Student: The target is a putative toxin-antitoxin system toxin component, PIN family, from unclassified Candidatus Omnitrophota.

Target sequence: MVRVFLDANVYFAGCYSAKGASALLLKLAVRKRLQVVASRLVLREAERNLHAKADRKALRVFHRFLETATPRILRTPSAKTLAAYETIIHPKDVPVLAAAVEAKVDYLVTLDRRHFFAPLVEARIKSPRILAPGDFLQEWLSR

Starting nanobody, numbered sequentially along the chain: EVQLVESGGGVVQPGGSLRLSCVASRISSGLLLAAWYRQTPGNQRDWLATILILGSTDYADSVKGRFTVSRDNAKNTVYLQMNSLRPEDTALYYCRDLFSGYWGQGTLVTVSS

Tutor: Every structure and binding change here is a computational prediction, not an observation.

Student: In the first trial, is L52->F predicted to be deleterious to binding of the target?

Tutor: Yes, strongly deleterious. The binder's L52, in CDR2, packs against target E47, F62 and H63. With phenylalanine there is no reliable bound pose, which suggests that a rigid ring fits this space poorly.

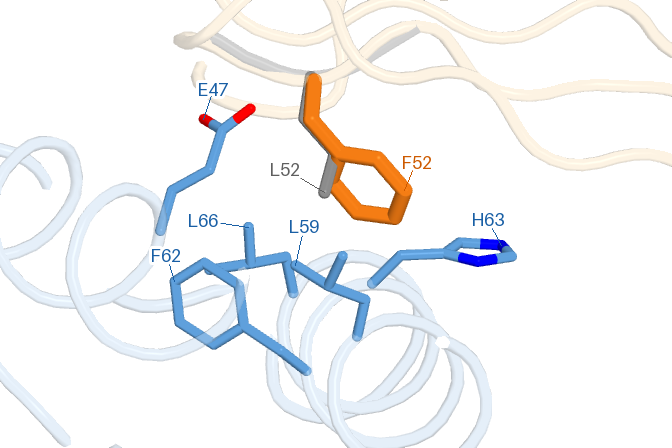
L52->F laid onto the earlier pose near target E47, F62 and H63, with the old side chain gray, the new one orange and target residues blue. Only one of the repeated predictions is pictured each time, with dashes for its possible hydrogen bonds; only those that persist from model to model count as bonds in the text.

Student: Does the model have the binder binding better with I53->F?

Tutor: Yes, better. Isoleucine at this CDR2 position lies against target L43 and R44, and its backbone hydrogen-bonds to E47. Phenylalanine keeps all that and also reaches target R40, so the broader ring probably covers the leucine and the arginine stems more fully. Binder L52 also gains contact with target L66. This design becomes the incumbent.

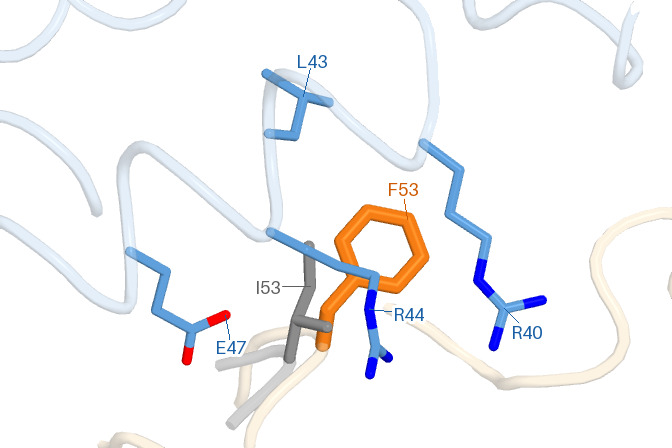
I53->F beside target R40, L43, R44 and E47.

Student: Predict the direction in which F99->A shifts affinity.

Tutor: Upward; affinity likely rises. In CDR3, phenylalanine rests on target I73, whereas alanine only grazes P71 and I73. A salt bridge from binder D61 to target R60 also disappears, so the contacts do not explain the gain. The incumbent now carries F53 and A99.

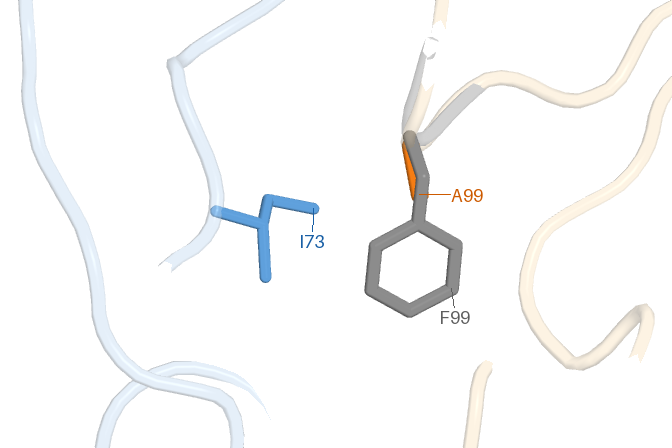
F99->A near target I73.

Student: Is D58->W expected to increase affinity?

Tutor: No; a decrease is expected. Binder D58, in CDR2, forms salt bridges with target R56 and R60 and packs against R60 and H63. Tryptophan touches all three, plus L59, but has no charge to pair with the arginines. Binder framework residues Y37 and W47 also lose their packing on target E67. The added surface apparently cannot make up for these losses.

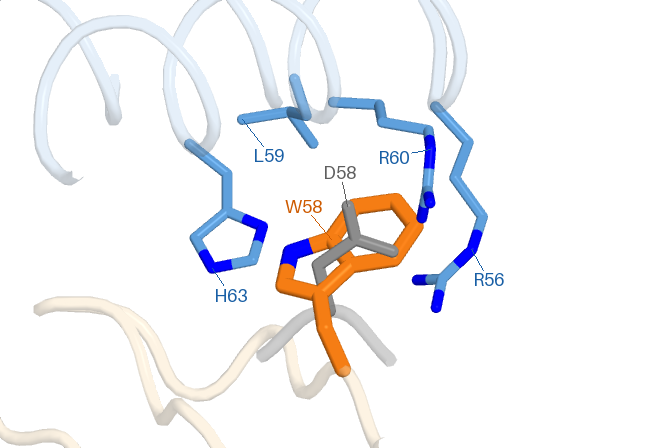
D58->W among target R56, L59, R60 and H63.

Student: Is S56->G deleterious in the predictions?

Tutor: Yes, severely. This CDR2 serine hydrogen-bonds to target E47 and H63 through its side chain, and to E47 through its backbone. Glycine leaves the model unable to place the binder with confidence. Removing the hydroxyl and loosening the loop could both contribute.

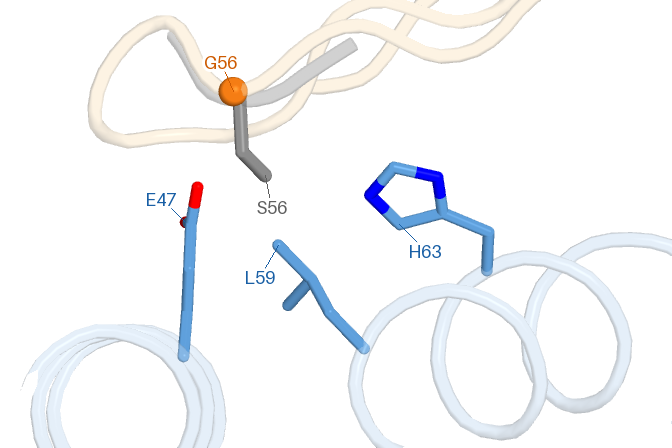
S56->G near target E47, L59 and H63.

Student: Is the target predicted to be bound better with D58->S?

Tutor: No, worse. Serine still sits against target R60 and H63, but the salt bridges to R56 and R60 are gone. Since a small and a large neutral residue both fall short, the negative charge is probably what counts.

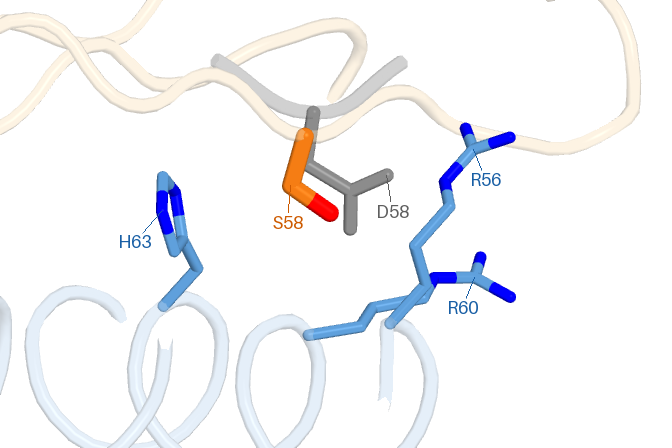
D58->S beside target R56, R60 and H63.

Student: Which way does F53->G shift predicted affinity?

Tutor: Downward; affinity likely drops sharply. In the incumbent, the ring covers target R40, L43, R44 and I73. Glycine retains the backbone hydrogen bond to E47 but none of that packing, so the bond alone seems insufficient.

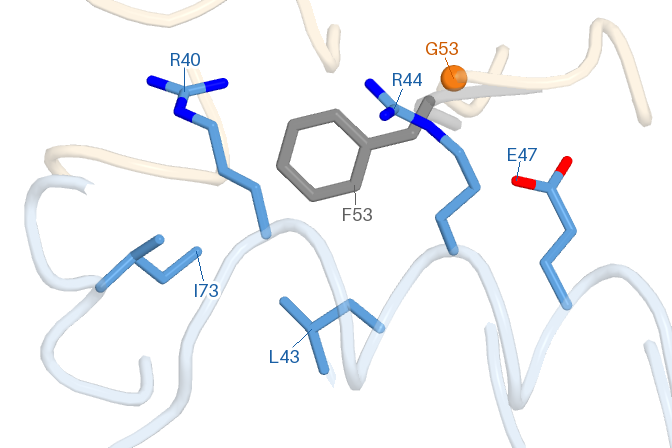
F53->G with target R40, L43, R44, E47 and I73.

Student: Should we expect L54->P to increase affinity?

Tutor: No; a large decrease is expected. Binder L54, also in CDR2, lies along target R44, E47 and R48, with a backbone hydrogen bond to E47. No dependable pose emerges for the variant. Proline lacks an amide hydrogen and restricts the backbone, so it may disrupt both the bond and the loop's shape.

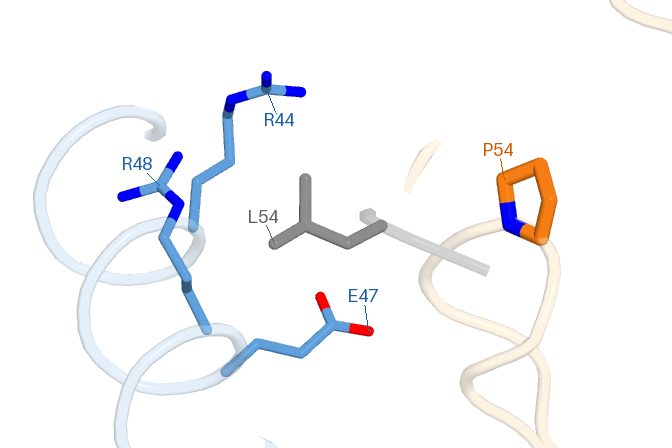
L54->P laid onto the earlier pose beside target R44, E47 and R48.

Student: Is L52->I modelled as deleterious?

Tutor: Yes, highly deleterious. The leucine nestles among target E47, F62, H63 and L66, while its isomer yields no trustworthy pose. Isoleucine is similarly hydrophobic but branches nearer the backbone, so this site appears to select for shape.

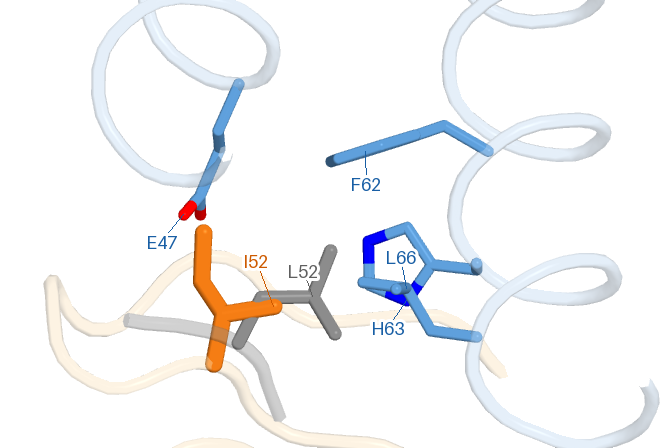
L52->I laid onto the earlier pose among target E47, F62, H63 and L66.

Student: Is binding computed to be better with L54->H?

Tutor: No, much worse. Unlike proline, histidine can still donate a backbone hydrogen bond, yet the binder's placement again becomes uncertain. That suggests leucine's side chain matters too, perhaps because it fits the hydrocarbon stems of target R44, E47 and R48 better than a polar ring does.

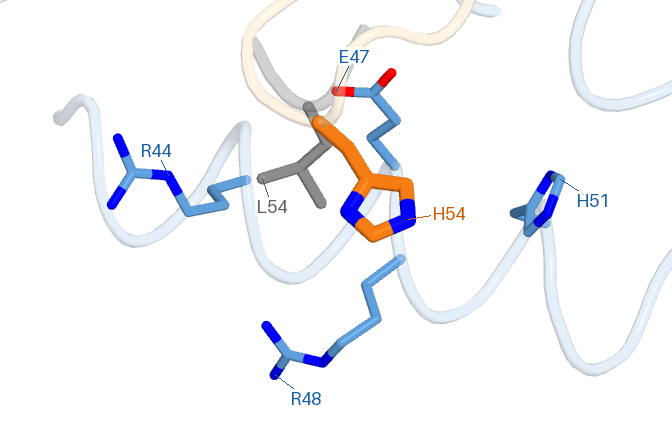
L54->H near target R44, E47, R48 and H51.

Student: Predict how R96->P shifts affinity.

Tutor: Downward, and likely by a lot. Binder R96, in CDR3, hydrogen-bonds to the backbone of target E67, whereas proline makes no consistent contact. Binder Y37 and W47 lose their hold on E67 too, although L32 and L33 find new packing. Proline may disturb the whole arrangement around that glutamate.

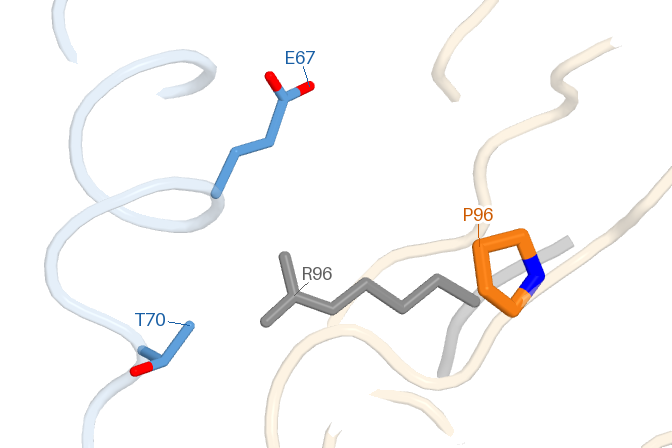
R96->P near target E67 and T70.

Student: Is an increase in affinity expected from D58->R?

Tutor: No; a steep decrease is expected, and the model settles on no convincing pose. The replacement puts a positive charge where aspartate pairs with target R56 and R60. Repulsion would explain why it fares worse than the neutral replacements.

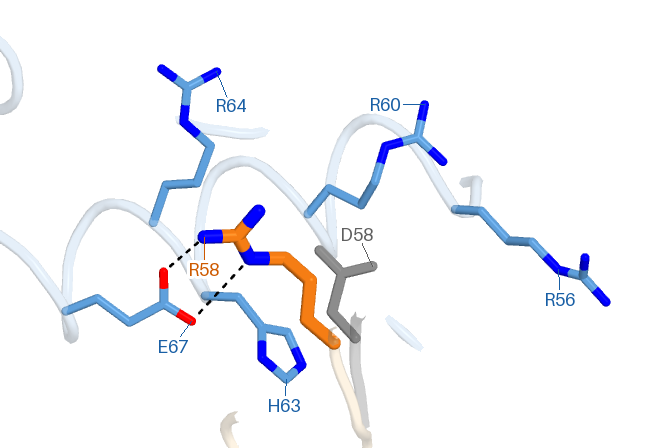
D58->R with target R56, R60, H63, R64 and E67.

Student: Is F53->P predicted to harm binding?

Tutor: Yes, greatly. Proline touches only target R44, giving up R40, L43, I73 and the backbone hydrogen bond to E47. Together with the glycine result, this suggests the position needs a large side chain to span the patch.

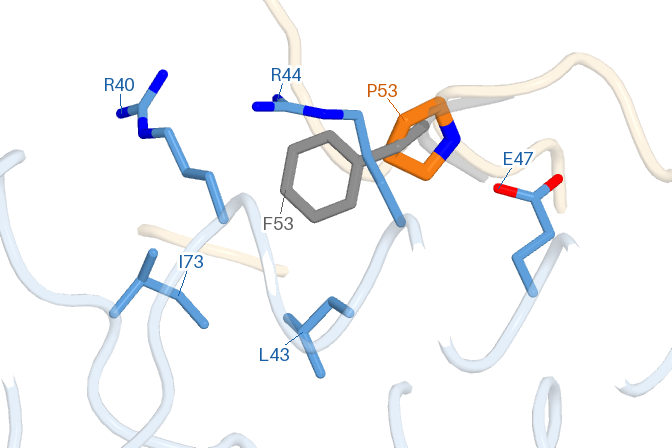
F53->P beside target R40, L43, R44, E47 and I73.

Student: Does the binder bind better with L52->Y, according to the model?

Tutor: No, far worse. Of leucine's target partners, E47, F62, H63 and L66, tyrosine keeps only H63. The binder shifts, and its F53 loses packing on target R40 while Y37 and W47 lose theirs on E67. As with phenylalanine, the ring probably cannot be accommodated.

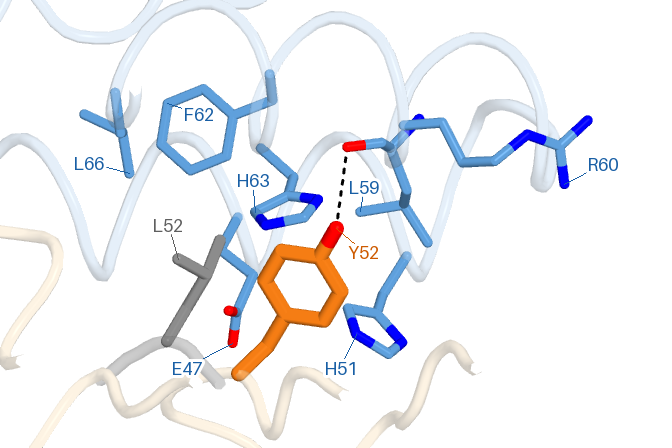
L52->Y with target E47, F62, H63 and L66.

Student: In which direction is L32->D predicted to move affinity?

Tutor: Upward; affinity likely rises. This CDR1 leucine hardly reaches target R40, while aspartate forms a salt bridge with it, plausibly turning a marginal contact into a useful one. Binder G55 also gains a backbone hydrogen bond to target E47, as S56 loses its side-chain bond there. D32 joins F53 and A99 in the incumbent.

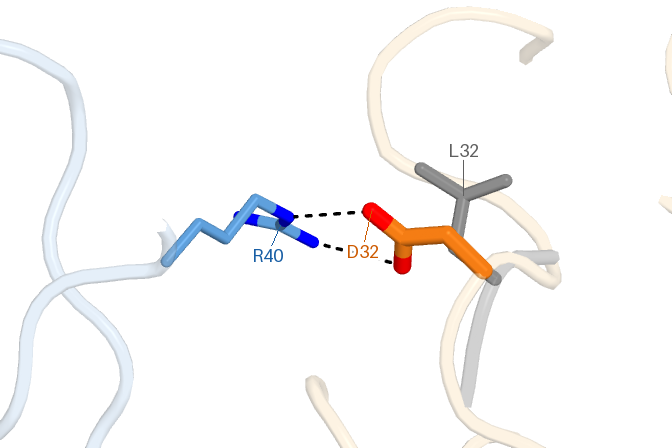
L32->D beside target R40.

Student: Is T50->W expected to raise affinity?

Tutor: No; a large decrease is expected. The small CDR2 threonine sits against target H63, and tryptophan leaves the bound arrangement unresolved. Binder L52, S56 and D58 also contact that histidine, so there is probably little room for a bulky ring.

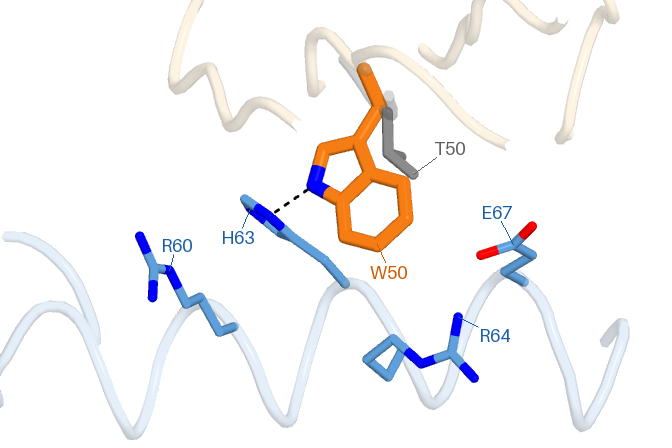
T50->W near target R60, H63, R64 and E67.

Student: Do the predictions make A99->L deleterious?

Tutor: Yes, very. Alanine only skims target R40 and I73, whereas leucine packs against I73. Meanwhile, binder G55 loses its hydrogen bond to target E47, and S56 its packing there. Phenylalanine also touches I73 and trails alanine, so bulk here may interfere with how the rest of the binder sits.

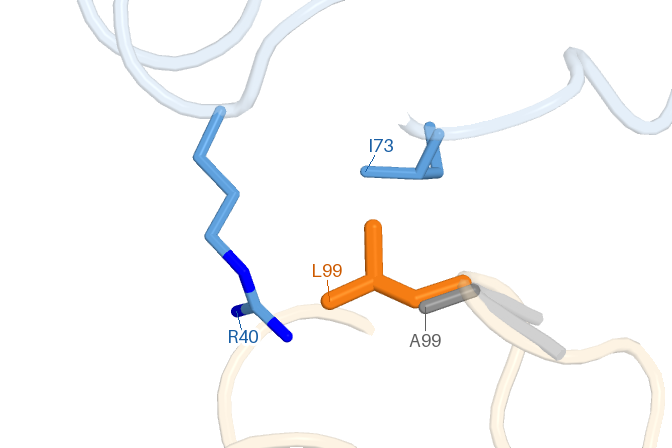
A99->L near target R40 and I73.

Student: Is predicted binding better with S56->N?

Tutor: No, worse. Asparagine keeps the backbone bond to target E47, adds side-chain hydrogen bonds to E47 and H51, and touches L59. But it drops serine's bond to target H63, while binder L52 loses target F62 and L66, and G55 loses E47. The longer side chain seems to gain its contacts at its neighbors' expense.

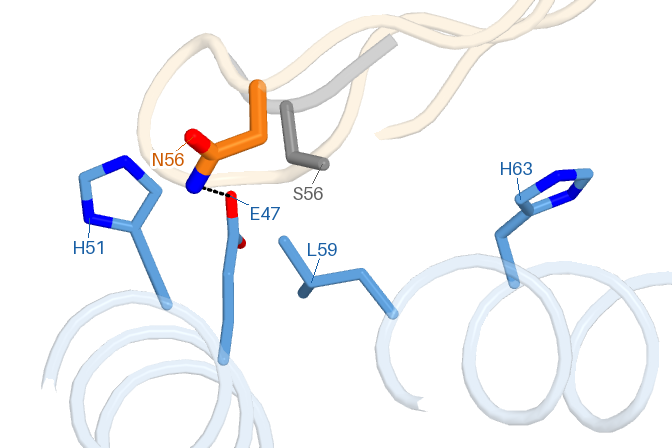
S56->N among target E47, H51, L59 and H63.

Student: Which design is best overall?

Tutor: The incumbent carrying I53->F, F99->A and L32->D. It is predicted to bind far better than the starting nanobody, with a confidently modelled interface.

Final sequence: EVQLVESGGGVVQPGGSLRLSCVASRISSGLDLAAWYRQTPGNQRDWLATILFLGSTDYADSVKGRFTVSRDNAKNTVYLQMNSLRPEDTALYYCRDLASGYWGQGTLVTVSS

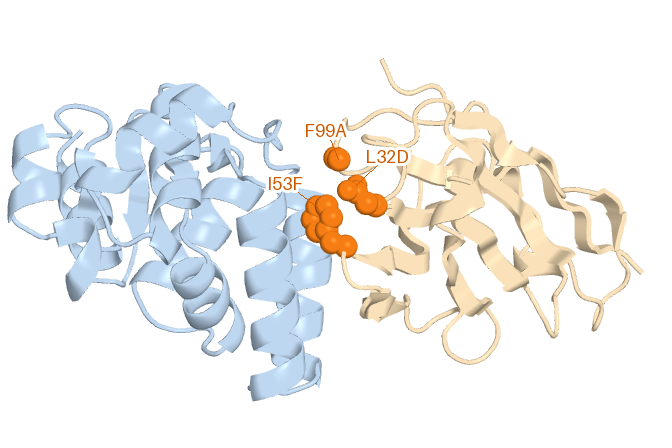
The final complex, with the target pale blue, the binder pale orange and the side chains that differ from the start as orange spheres.

Student: What does this target want from a binder?

Tutor: The predictions favor a closely fitted CDR2 against the target's helices, with the backbone of binder residues 53 to 56 hydrogen-bonding to target E47. They favor leucine at 52 against target F62, H63 and L66, phenylalanine at 53 over R40, L43 and R44, and leucine at 54 along R44 and R48. Around target H63, they prefer a small threonine at 50 and serine at 56.

On either side, they favor aspartates facing the target's arginines: binder 32 opposite R40, and 58 opposite R60. Binder Y37, W47 and L98 hold target E67, and arginine at 96 is preferred to proline. Position 99 does best with little more than a methyl group.

They disfavor proline at 53 or 54, glycine at 53 or 56, rings at 50, 52 or 54, isoleucine at 52, and removing or reversing the charge at 58. Bulk at 99 and a longer side chain at 56 are also disfavored, since a residue's new contacts can come with losses elsewhere in the interface.